Interviewer: An asparagine in a loop, just past a short strand, marks this site on an EAL domain-containing protein from Pseudomonadota. The binder is a nanobody, numbered sequentially along its chain.

The target reads: MSMAFQPIVDNAKHQIYAYEALVRGPKEEPAGFILNQINDRNRYFFDQAARVTAIRLAAELGLSSSDCQTMLSINFMPNAIYNPKTCIRATIEAAKLYHFDLNRLIFEVAEAEKIVDRNHLMNIIDVYRYHGFTIAL

The starting nanobody reads: QVQLVESGGGLVQAGDSLRLSCAASGRTSSIDAMGWFRQAPGKERERVASIRSSSGSTDYADSVKGRFTISRDNAKRTLYLQMNTLKPEDTAVYYCAAADRDFWIYWGQGTQVTVSS

Predicted structure:
Amino acid sequence: MSMAFQPIVDNAKHQIYAYEALVRGPKEEPAGFILNQINDRNRYFFDQAARVTAIRLAAELGLSSSDCQTMLSINFMPNAIYNPKTCIRATIEAAKLYHFDLNRLIFEVAEAEKIVDRNHLMNIIDVYRYHGFTIAL
Amino acid sequence: QVQLVESGGGLVQAGDSLRLSCAASGRTSSIDAMGWFRQAPGKERERVASIRSSSGSTDYADSVKGRFTISRDNAKRTLYLQMNTLKPEDTAVYYCAAADRDFWIYWGQGTQVTVSS
Repeated sequence: MSMAFQPIVDNAKHQIYAYEALVRGPKEEPAGFILNQINDRNRYFFDQAARVTAIRLAAELGLSSSDCQTMLSINFMPNAIYNPKTCIRATIEAAKLYHFDLNRLIFEVAEAEKIVDRNHLMNIIDVYRYHGFTIAL
Repeated sequence: QVQLVESGGGLVQAGDSLRLSCAASGRTSSIDAMGWFRQAPGKERERVASIRSSSGSTDYADSVKGRFTISRDNAKRTLYLQMNTLKPEDTAVYYCAAADRDFWIYWGQGTQVTVSS
């Protein structure tokens, strides 16, 4: 898989606030190419792979620089997460590996995700915010 | 959830006019503003013009005031940018954009405008 990065621009400041990582196929195929291959058996691995890929590619583009204040927004699948404490460890390890500040990561609920258990979603949000991540709904 | 599709770009001569269109579809009821941004090679994307959904009030970058006019047709869910007296420095990819609250988060794929001297 690969990523396209789309700007999120602050209306008041007229400056880029964040880049949203949008999943693509390995040959830059549209998101539907990848998303159509997701099922209940691979959903967690896909979610984890997407996070690591987004962080790695953003770092390669220079977004991880300590001089950079721009946020990285990553879409995630709450329904793929059974144990948010375990999930967030892998994300922290990836950010460490690629020298990306955790405070510059935004996790956004994927638009196509149908929320089945709202209490579970709130628990995920609480765990992520406790560790310094921003959640966008 | 919101899809934006630009059209109307092309190659023109300095002094010419061009009109860009942006068709919006999807959940447009949550859009607080629409606008046009542009990005020239090697430069950051910059705001050109915007229009607020609630008030219809417009805002323009200084470099285009008096030459460009933003407008919309709510019945057609279409945003327009009328560009008059085009200059070579207006050459860029022009993006239609939509804002949710304080952030521009929806973008079209862009349409190229090239102004030859």

How do they meet?

Designer: That asparagine is the target's N11. The binder's CDR3 loop runs alongside, with D102 and W104 making backbone hydrogen bonds to target N11 and V9. Binder F103 and I105 rest on target I8, while framework W107 covers target Q6, P7 and V9. All structures and outcomes here are computed, with no affinity measurements behind them.

Interviewer: Each round mutates the reference, meaning the best binder so far. What do S50->N, F103->W and I105->R do?

Designer: They come out ahead in the prediction and form the new reference. In CDR3, R105 keeps the isoleucine's contact with target I8 and adds salt bridges to target E20 and E108. W103 covers target I8, D10 and Y17, as phenylalanine does. In CDR2, N50 grazes target H14, and elsewhere binder R101 gains a backbone hydrogen bond to N11. The charge pairing plausibly helps, but this round cannot apportion credit.

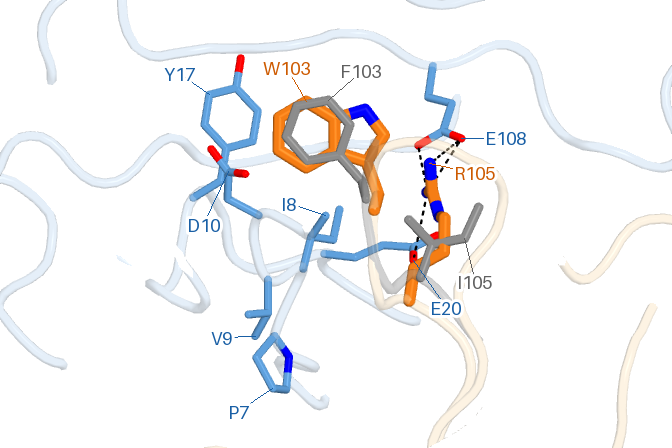
F103->W and I105->R, with old side chains gray, new ones orange, and target residues including I8, Y17, E20 and E108 blue. Here and below, any dashes link polar atoms that lie close in one sampled model; the text goes by what most predictions agree on, which may be fewer bonds.

Interviewer: What about R27->L with W103->I?

Designer: The pair falls far behind, with no reliable pose predicted. R27, in CDR1, has no lasting target contact to lose, so I suspect position 103, where isoleucine offers I8, D10 and Y17 much less surface than an aromatic ring.

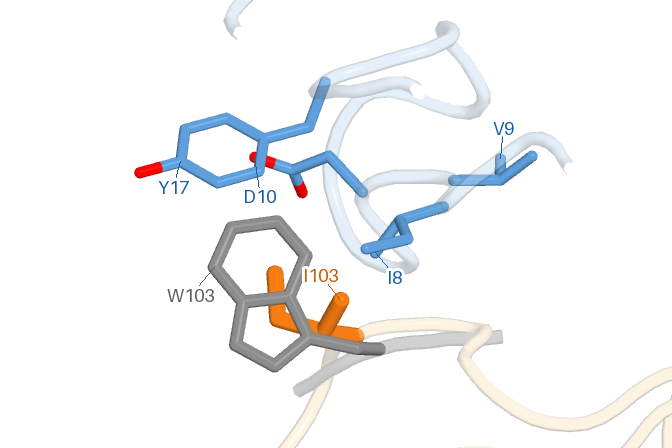
W103->I beside target I8, V9, D10 and Y17.

Interviewer: And W104->F?

Designer: It comes out ahead and is carried forward. Phenylalanine keeps the backbone pairing with V9 and the packing on V9 and N11, while giving up tryptophan's hydrogen bond to N11. Binder framework E44 also settles against target I16. Perhaps the smaller ring fits more comfortably.

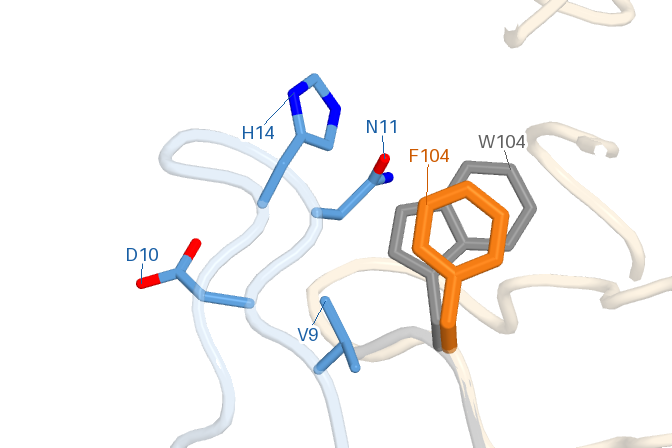
W104->F near target V9, D10, N11 and H14.

Interviewer: How does F104->H fare?

Designer: The prediction puts it far behind. No dependable pose replaces the contacts with V9 and N11. Histidine is smaller and more polar, which suggests that this spot beside a valine prefers a hydrophobic ring.

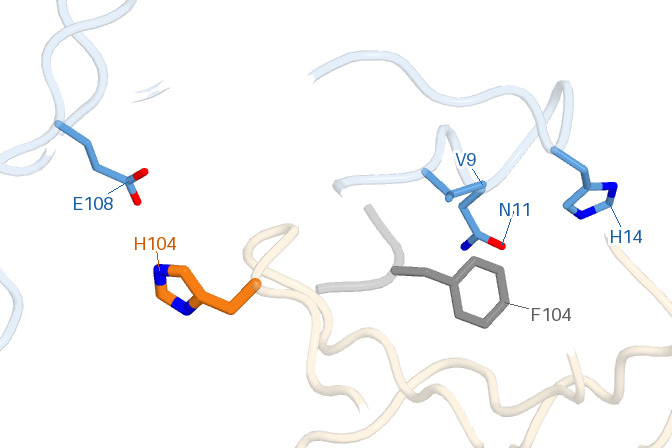
F104->H overlaid on the reference pose, near target V9, N11 and H14.

Interviewer: What happens with R52->Y, D102->S and F104->G?

Designer: They land far behind, without a trustworthy pose. In the reference, CDR2's R52 only brushes N11, and D102 bonds to it through the backbone. Glycine removes the ring at 104 and loosens the chain, a likely cause, though the other mutations may contribute.

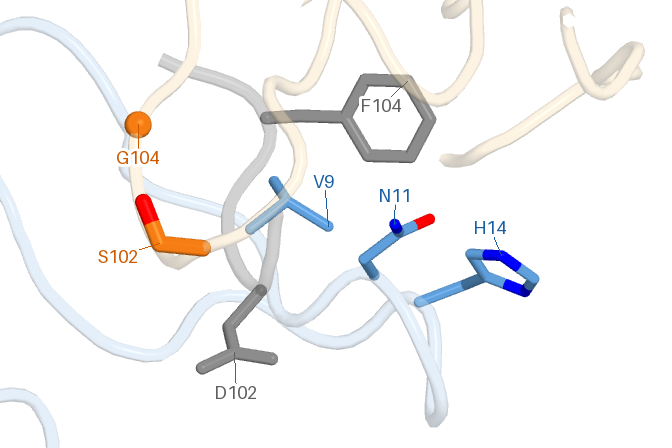
F104->G and D102->S overlaid on the reference pose, near target V9, N11 and H14.

Interviewer: And R105->N?

Designer: That comes out far behind, and the placement becomes uncertain. Asparagine is short and neutral, so it cannot reproduce arginine's salt bridges to E20 and E108 and probably covers I8 less well.

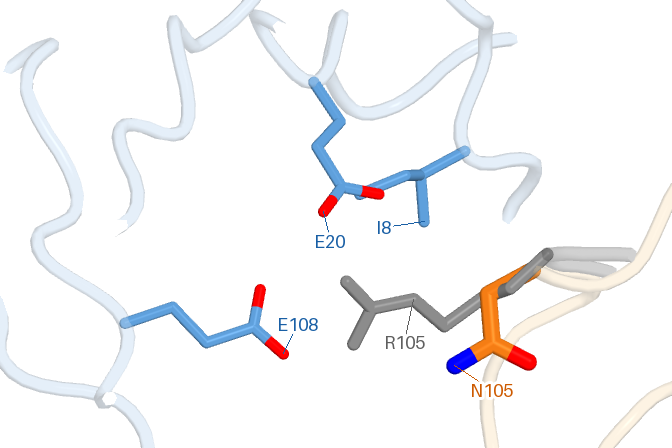
R105->N with target I8, E20 and E108.

Interviewer: Where do D59->Q and D102->H leave things?

Designer: Ahead in the prediction, so both join the reference. Q59, in CDR2, makes slight new contact with H14, and H102 preserves the backbone bond to N11. Binder A99 now packs against N11, and binder D100 forms a backbone hydrogen bond with it. CDR3 seems to close around the asparagine, though neither mutation can be singled out.

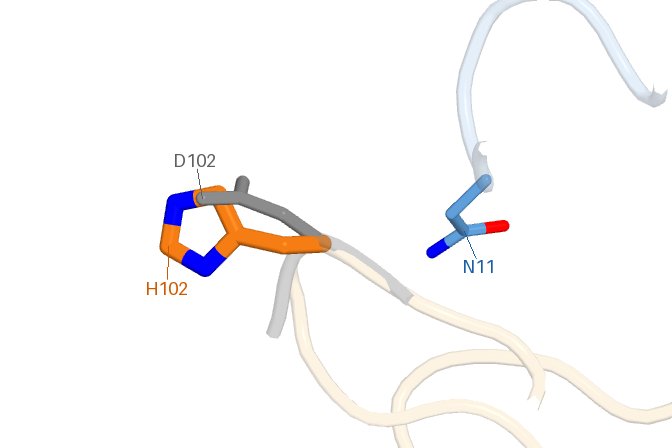
D102->H beside target N11.

Interviewer: What of R101->E, H102->D and W103->F?

Designer: Together they come out far behind. Positions 101 and 102 keep their backbone bonds to N11, and F103 covers the tryptophan's patch plus V9, but R105 loses its salt bridge to E20. Extra negative charge may be unwelcome on a surface that already carries D10, E20 and E108.

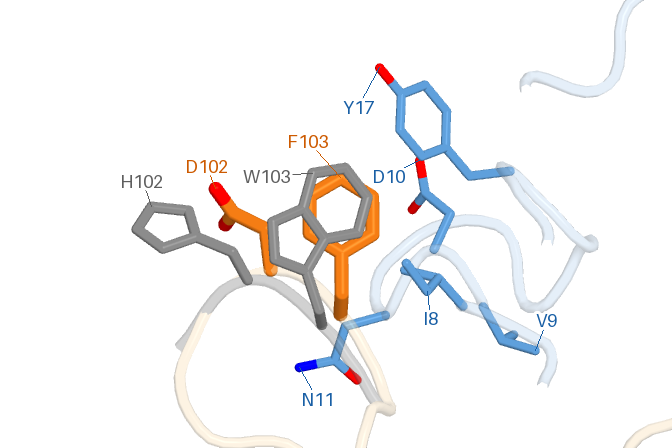
W103->F and H102->D with target I8, V9, D10, N11 and Y17.

Interviewer: And A99->P?

Designer: Proline puts the design far behind, with no convincing pose. Alanine sits against N11 near the start of CDR3. Proline restricts the backbone and lacks an amide hydrogen, so it may distort the loop.

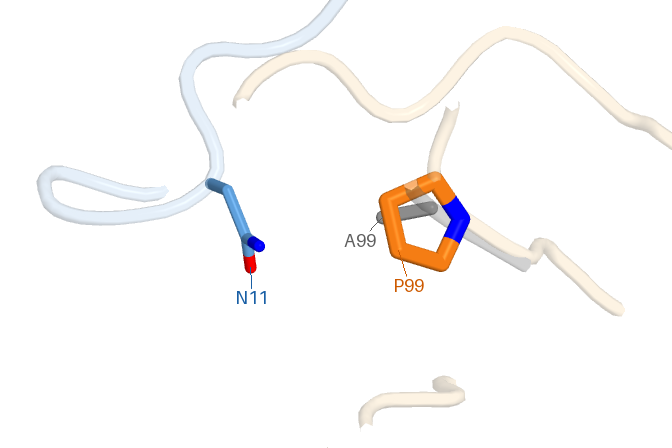
A99->P beside target N11.

Interviewer: How about D100->Y?

Designer: It trails far behind in the prediction. Aspartate's backbone bond to N11 disappears, tyrosine finds no stable contact, and binder A99 and R101 let go of N11 too. I infer that aspartate helps shape this stretch.

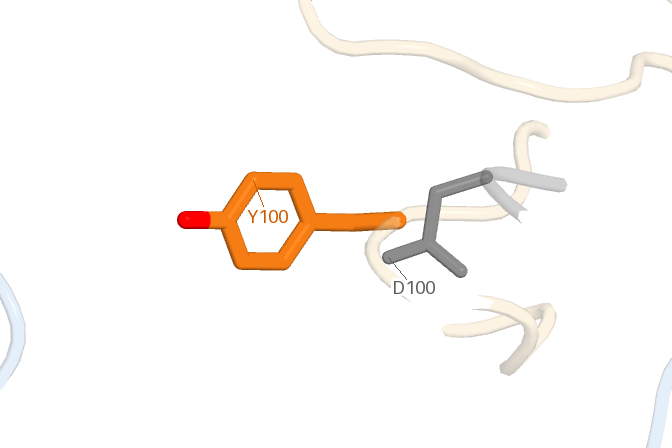
D100->Y, with no target residue close enough to draw.

Interviewer: What does reversing an earlier mutation, N50->S, do?

Designer: It comes out far behind. In the current reference N50 rests against H14, which the shorter serine does not steadily reach, and D100 also loses its bond to N11. This isolates position 50 as important here.

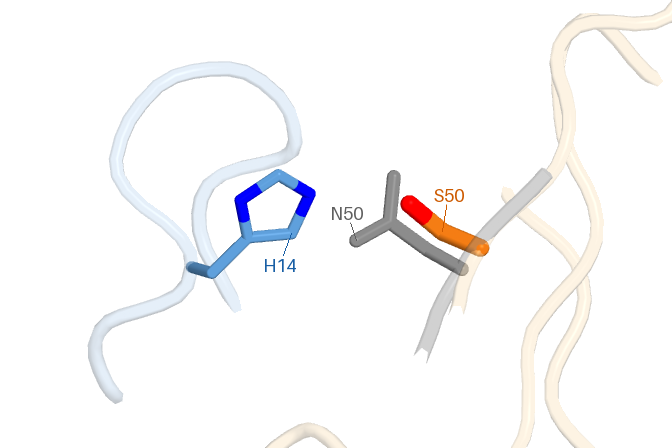
N50->S beside target H14.

Interviewer: And D32->G?

Designer: That falls behind. D32, in CDR1, hydrogen-bonds to N11 in the reference. Glycine has no side chain to offer, and A99's contact goes as well, so the aspartate appears to support the cluster around N11.

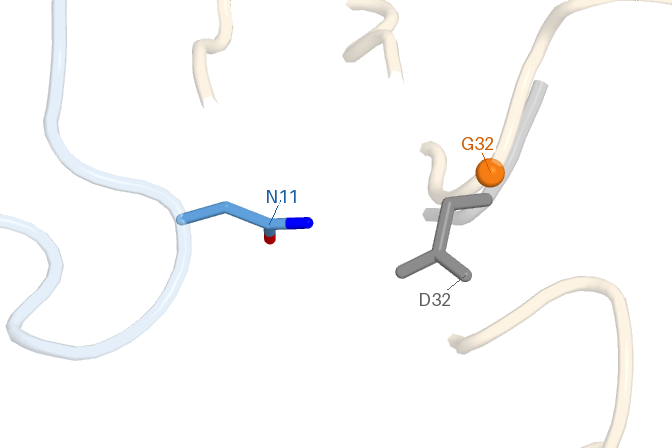
D32->G beside target N11.

Interviewer: What comes of Y106->D?

Designer: It comes out ahead and becomes the reference. Neither residue at this CDR3 position touches the target consistently, so the contacts do not explain the gain.

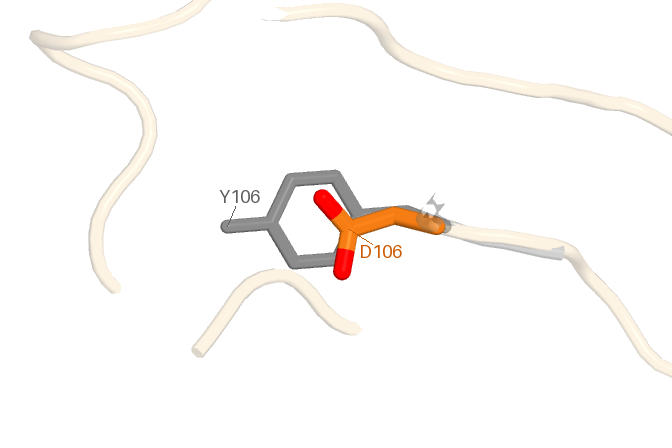
Y106->D, with no target residue near enough to show.

Interviewer: And D100->T with H102->Y?

Designer: The prediction places them behind. Y102 retains the backbone bond to N11, but T100 loses aspartate's, and D32 also releases N11. Position 100 looks the likelier cause, although the mutations are not separated.

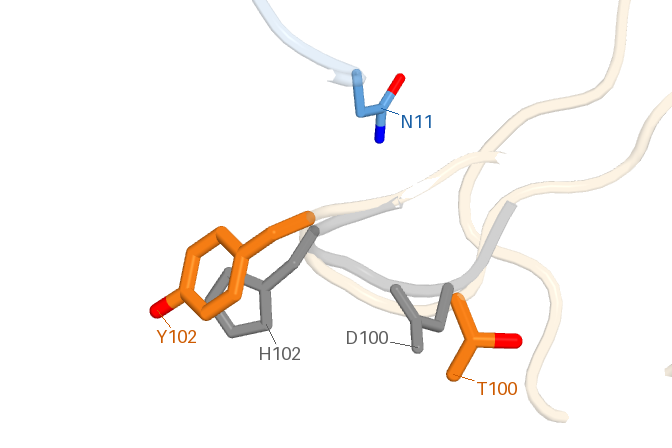
H102->Y and D100->T near target N11.

Interviewer: How do A99->I and R105->K fare?

Designer: They come out far behind, leaving no credible pose. Isoleucine may crowd N11 where alanine fits. Lysine keeps the charge but lacks arginine's broad guanidinium group for bridging E20 and E108. Either could be responsible.

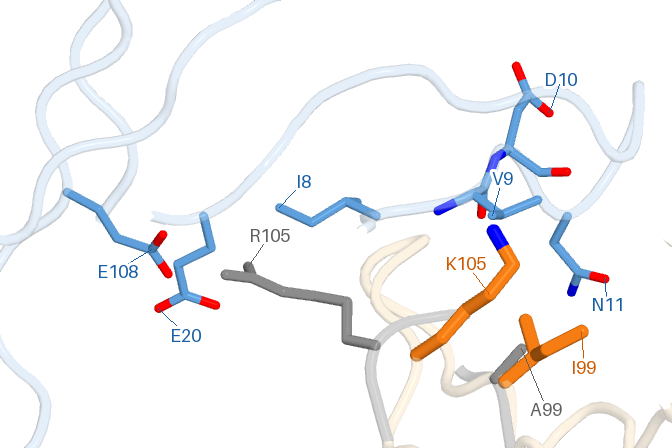
R105->K and A99->I overlaid on the reference pose, near target I8, N11, E20 and E108.

Interviewer: What about N50->S, W103->F and R105->I, restoring those starting residues?

Designer: That design lands far behind and docks differently. S50 leaves H14 for target F33, and I105 lies on target G32 and F33, without arginine's salt bridges. F103 moves to target V23, A31, L35, N75, M77 and A110. The reference residues seem collectively to hold the binder at its site.

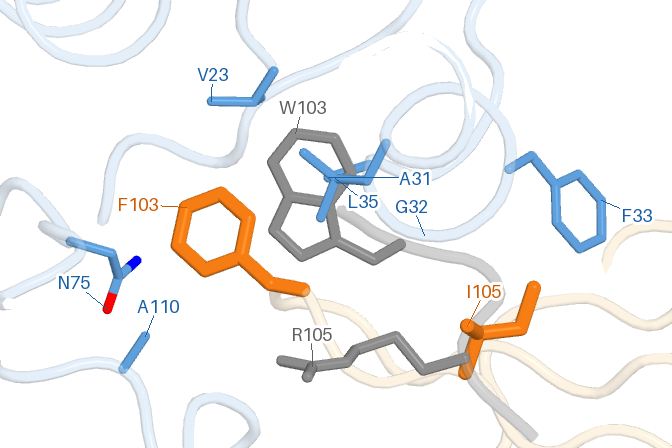
W103->F and R105->I with the reference overlaid on the new pose, near target V23, A31, G32, F33 and L35.

Interviewer: And R105->E?

Designer: Far behind again, with no well-defined pose. Glutamate puts a negative charge where arginine pairs with E20 and E108, so repulsion is the natural inference.

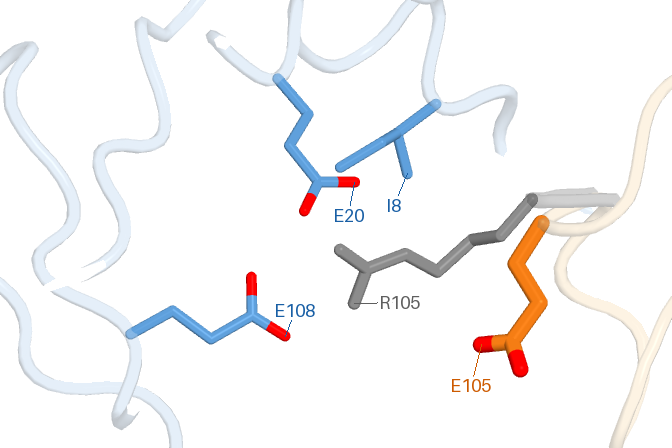
R105->E overlaid on the reference pose, with target I8, E20 and E108.

Interviewer: What does D100->Y do now that the reference carries D106?

Designer: It comes out behind, though less heavily than before. The backbone bond from 100 to N11 vanishes again, this time along with the contacts from D32 and A99, supporting a role for aspartate in organizing the loop.

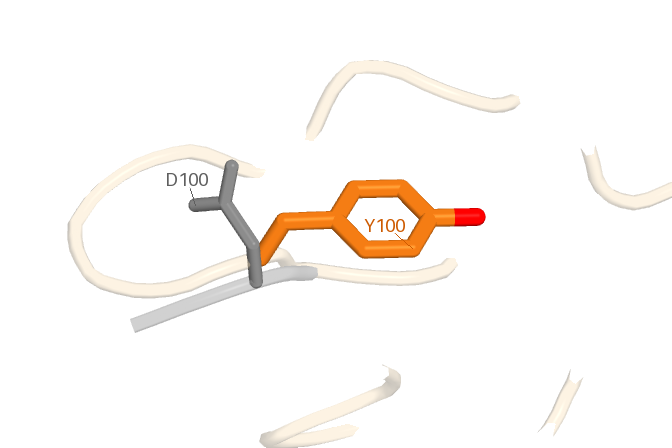
D100->Y, with no target residue within drawing range.

Interviewer: Which design is best overall?

Designer: The one carrying S50->N, D59->Q, D102->H, F103->W, W104->F, I105->R and Y106->D. It comes out far ahead of the start, with a confidently predicted interface.

Its sequence is: QVQLVESGGGLVQAGDSLRLSCAASGRTSSIDAMGWFRQAPGKERERVANIRSSSGSTQYADSVKGRFTISRDNAKRTLYLQMNTLKPEDTAVYYCAAADRHWFRDWGQGTQVTVSS

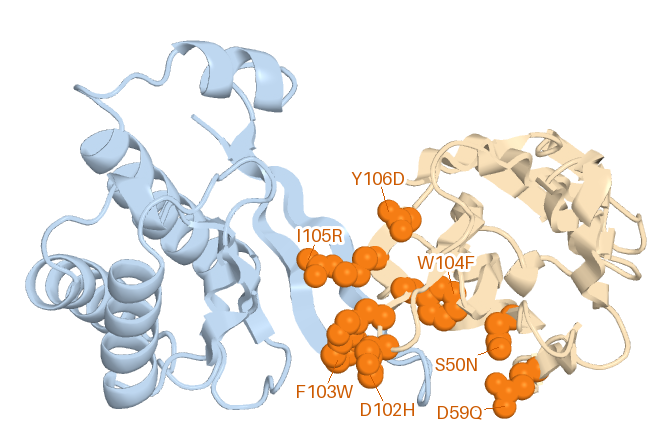
The whole final complex, with the target pale blue, the binder pale orange, and side chains that differ from the start as orange spheres.

Interviewer: So what does this target want from a binder?

Designer: The predictions favor a CDR3 that pairs its backbone with target V9 and N11, with aromatic side chains along the strand. That means tryptophan at 103 over I8, D10 and Y17, and phenylalanine at 104 against V9 and N11. At 105 they favor arginine, which both covers I8 and reaches E20 and E108.

Around N11 they favor a small alanine at 99 and aspartates at 32 and 100, with backbone bonds from R101 and H102. Binder N50 and R47 meet target H14. The framework completes the interface, with F37, R45 and W107 along the target's Q6 to V9 stretch, and E44 against target I16 and Y19.

They argue against a neutral or acidic replacement at 105, a small polar ring at 104, proline at 99, and shortening the side chains at 32 or 50. Acidity is not penalized everywhere, since D106 is favored, but losing the contacts around N11 repeatedly accompanies a poorer prediction.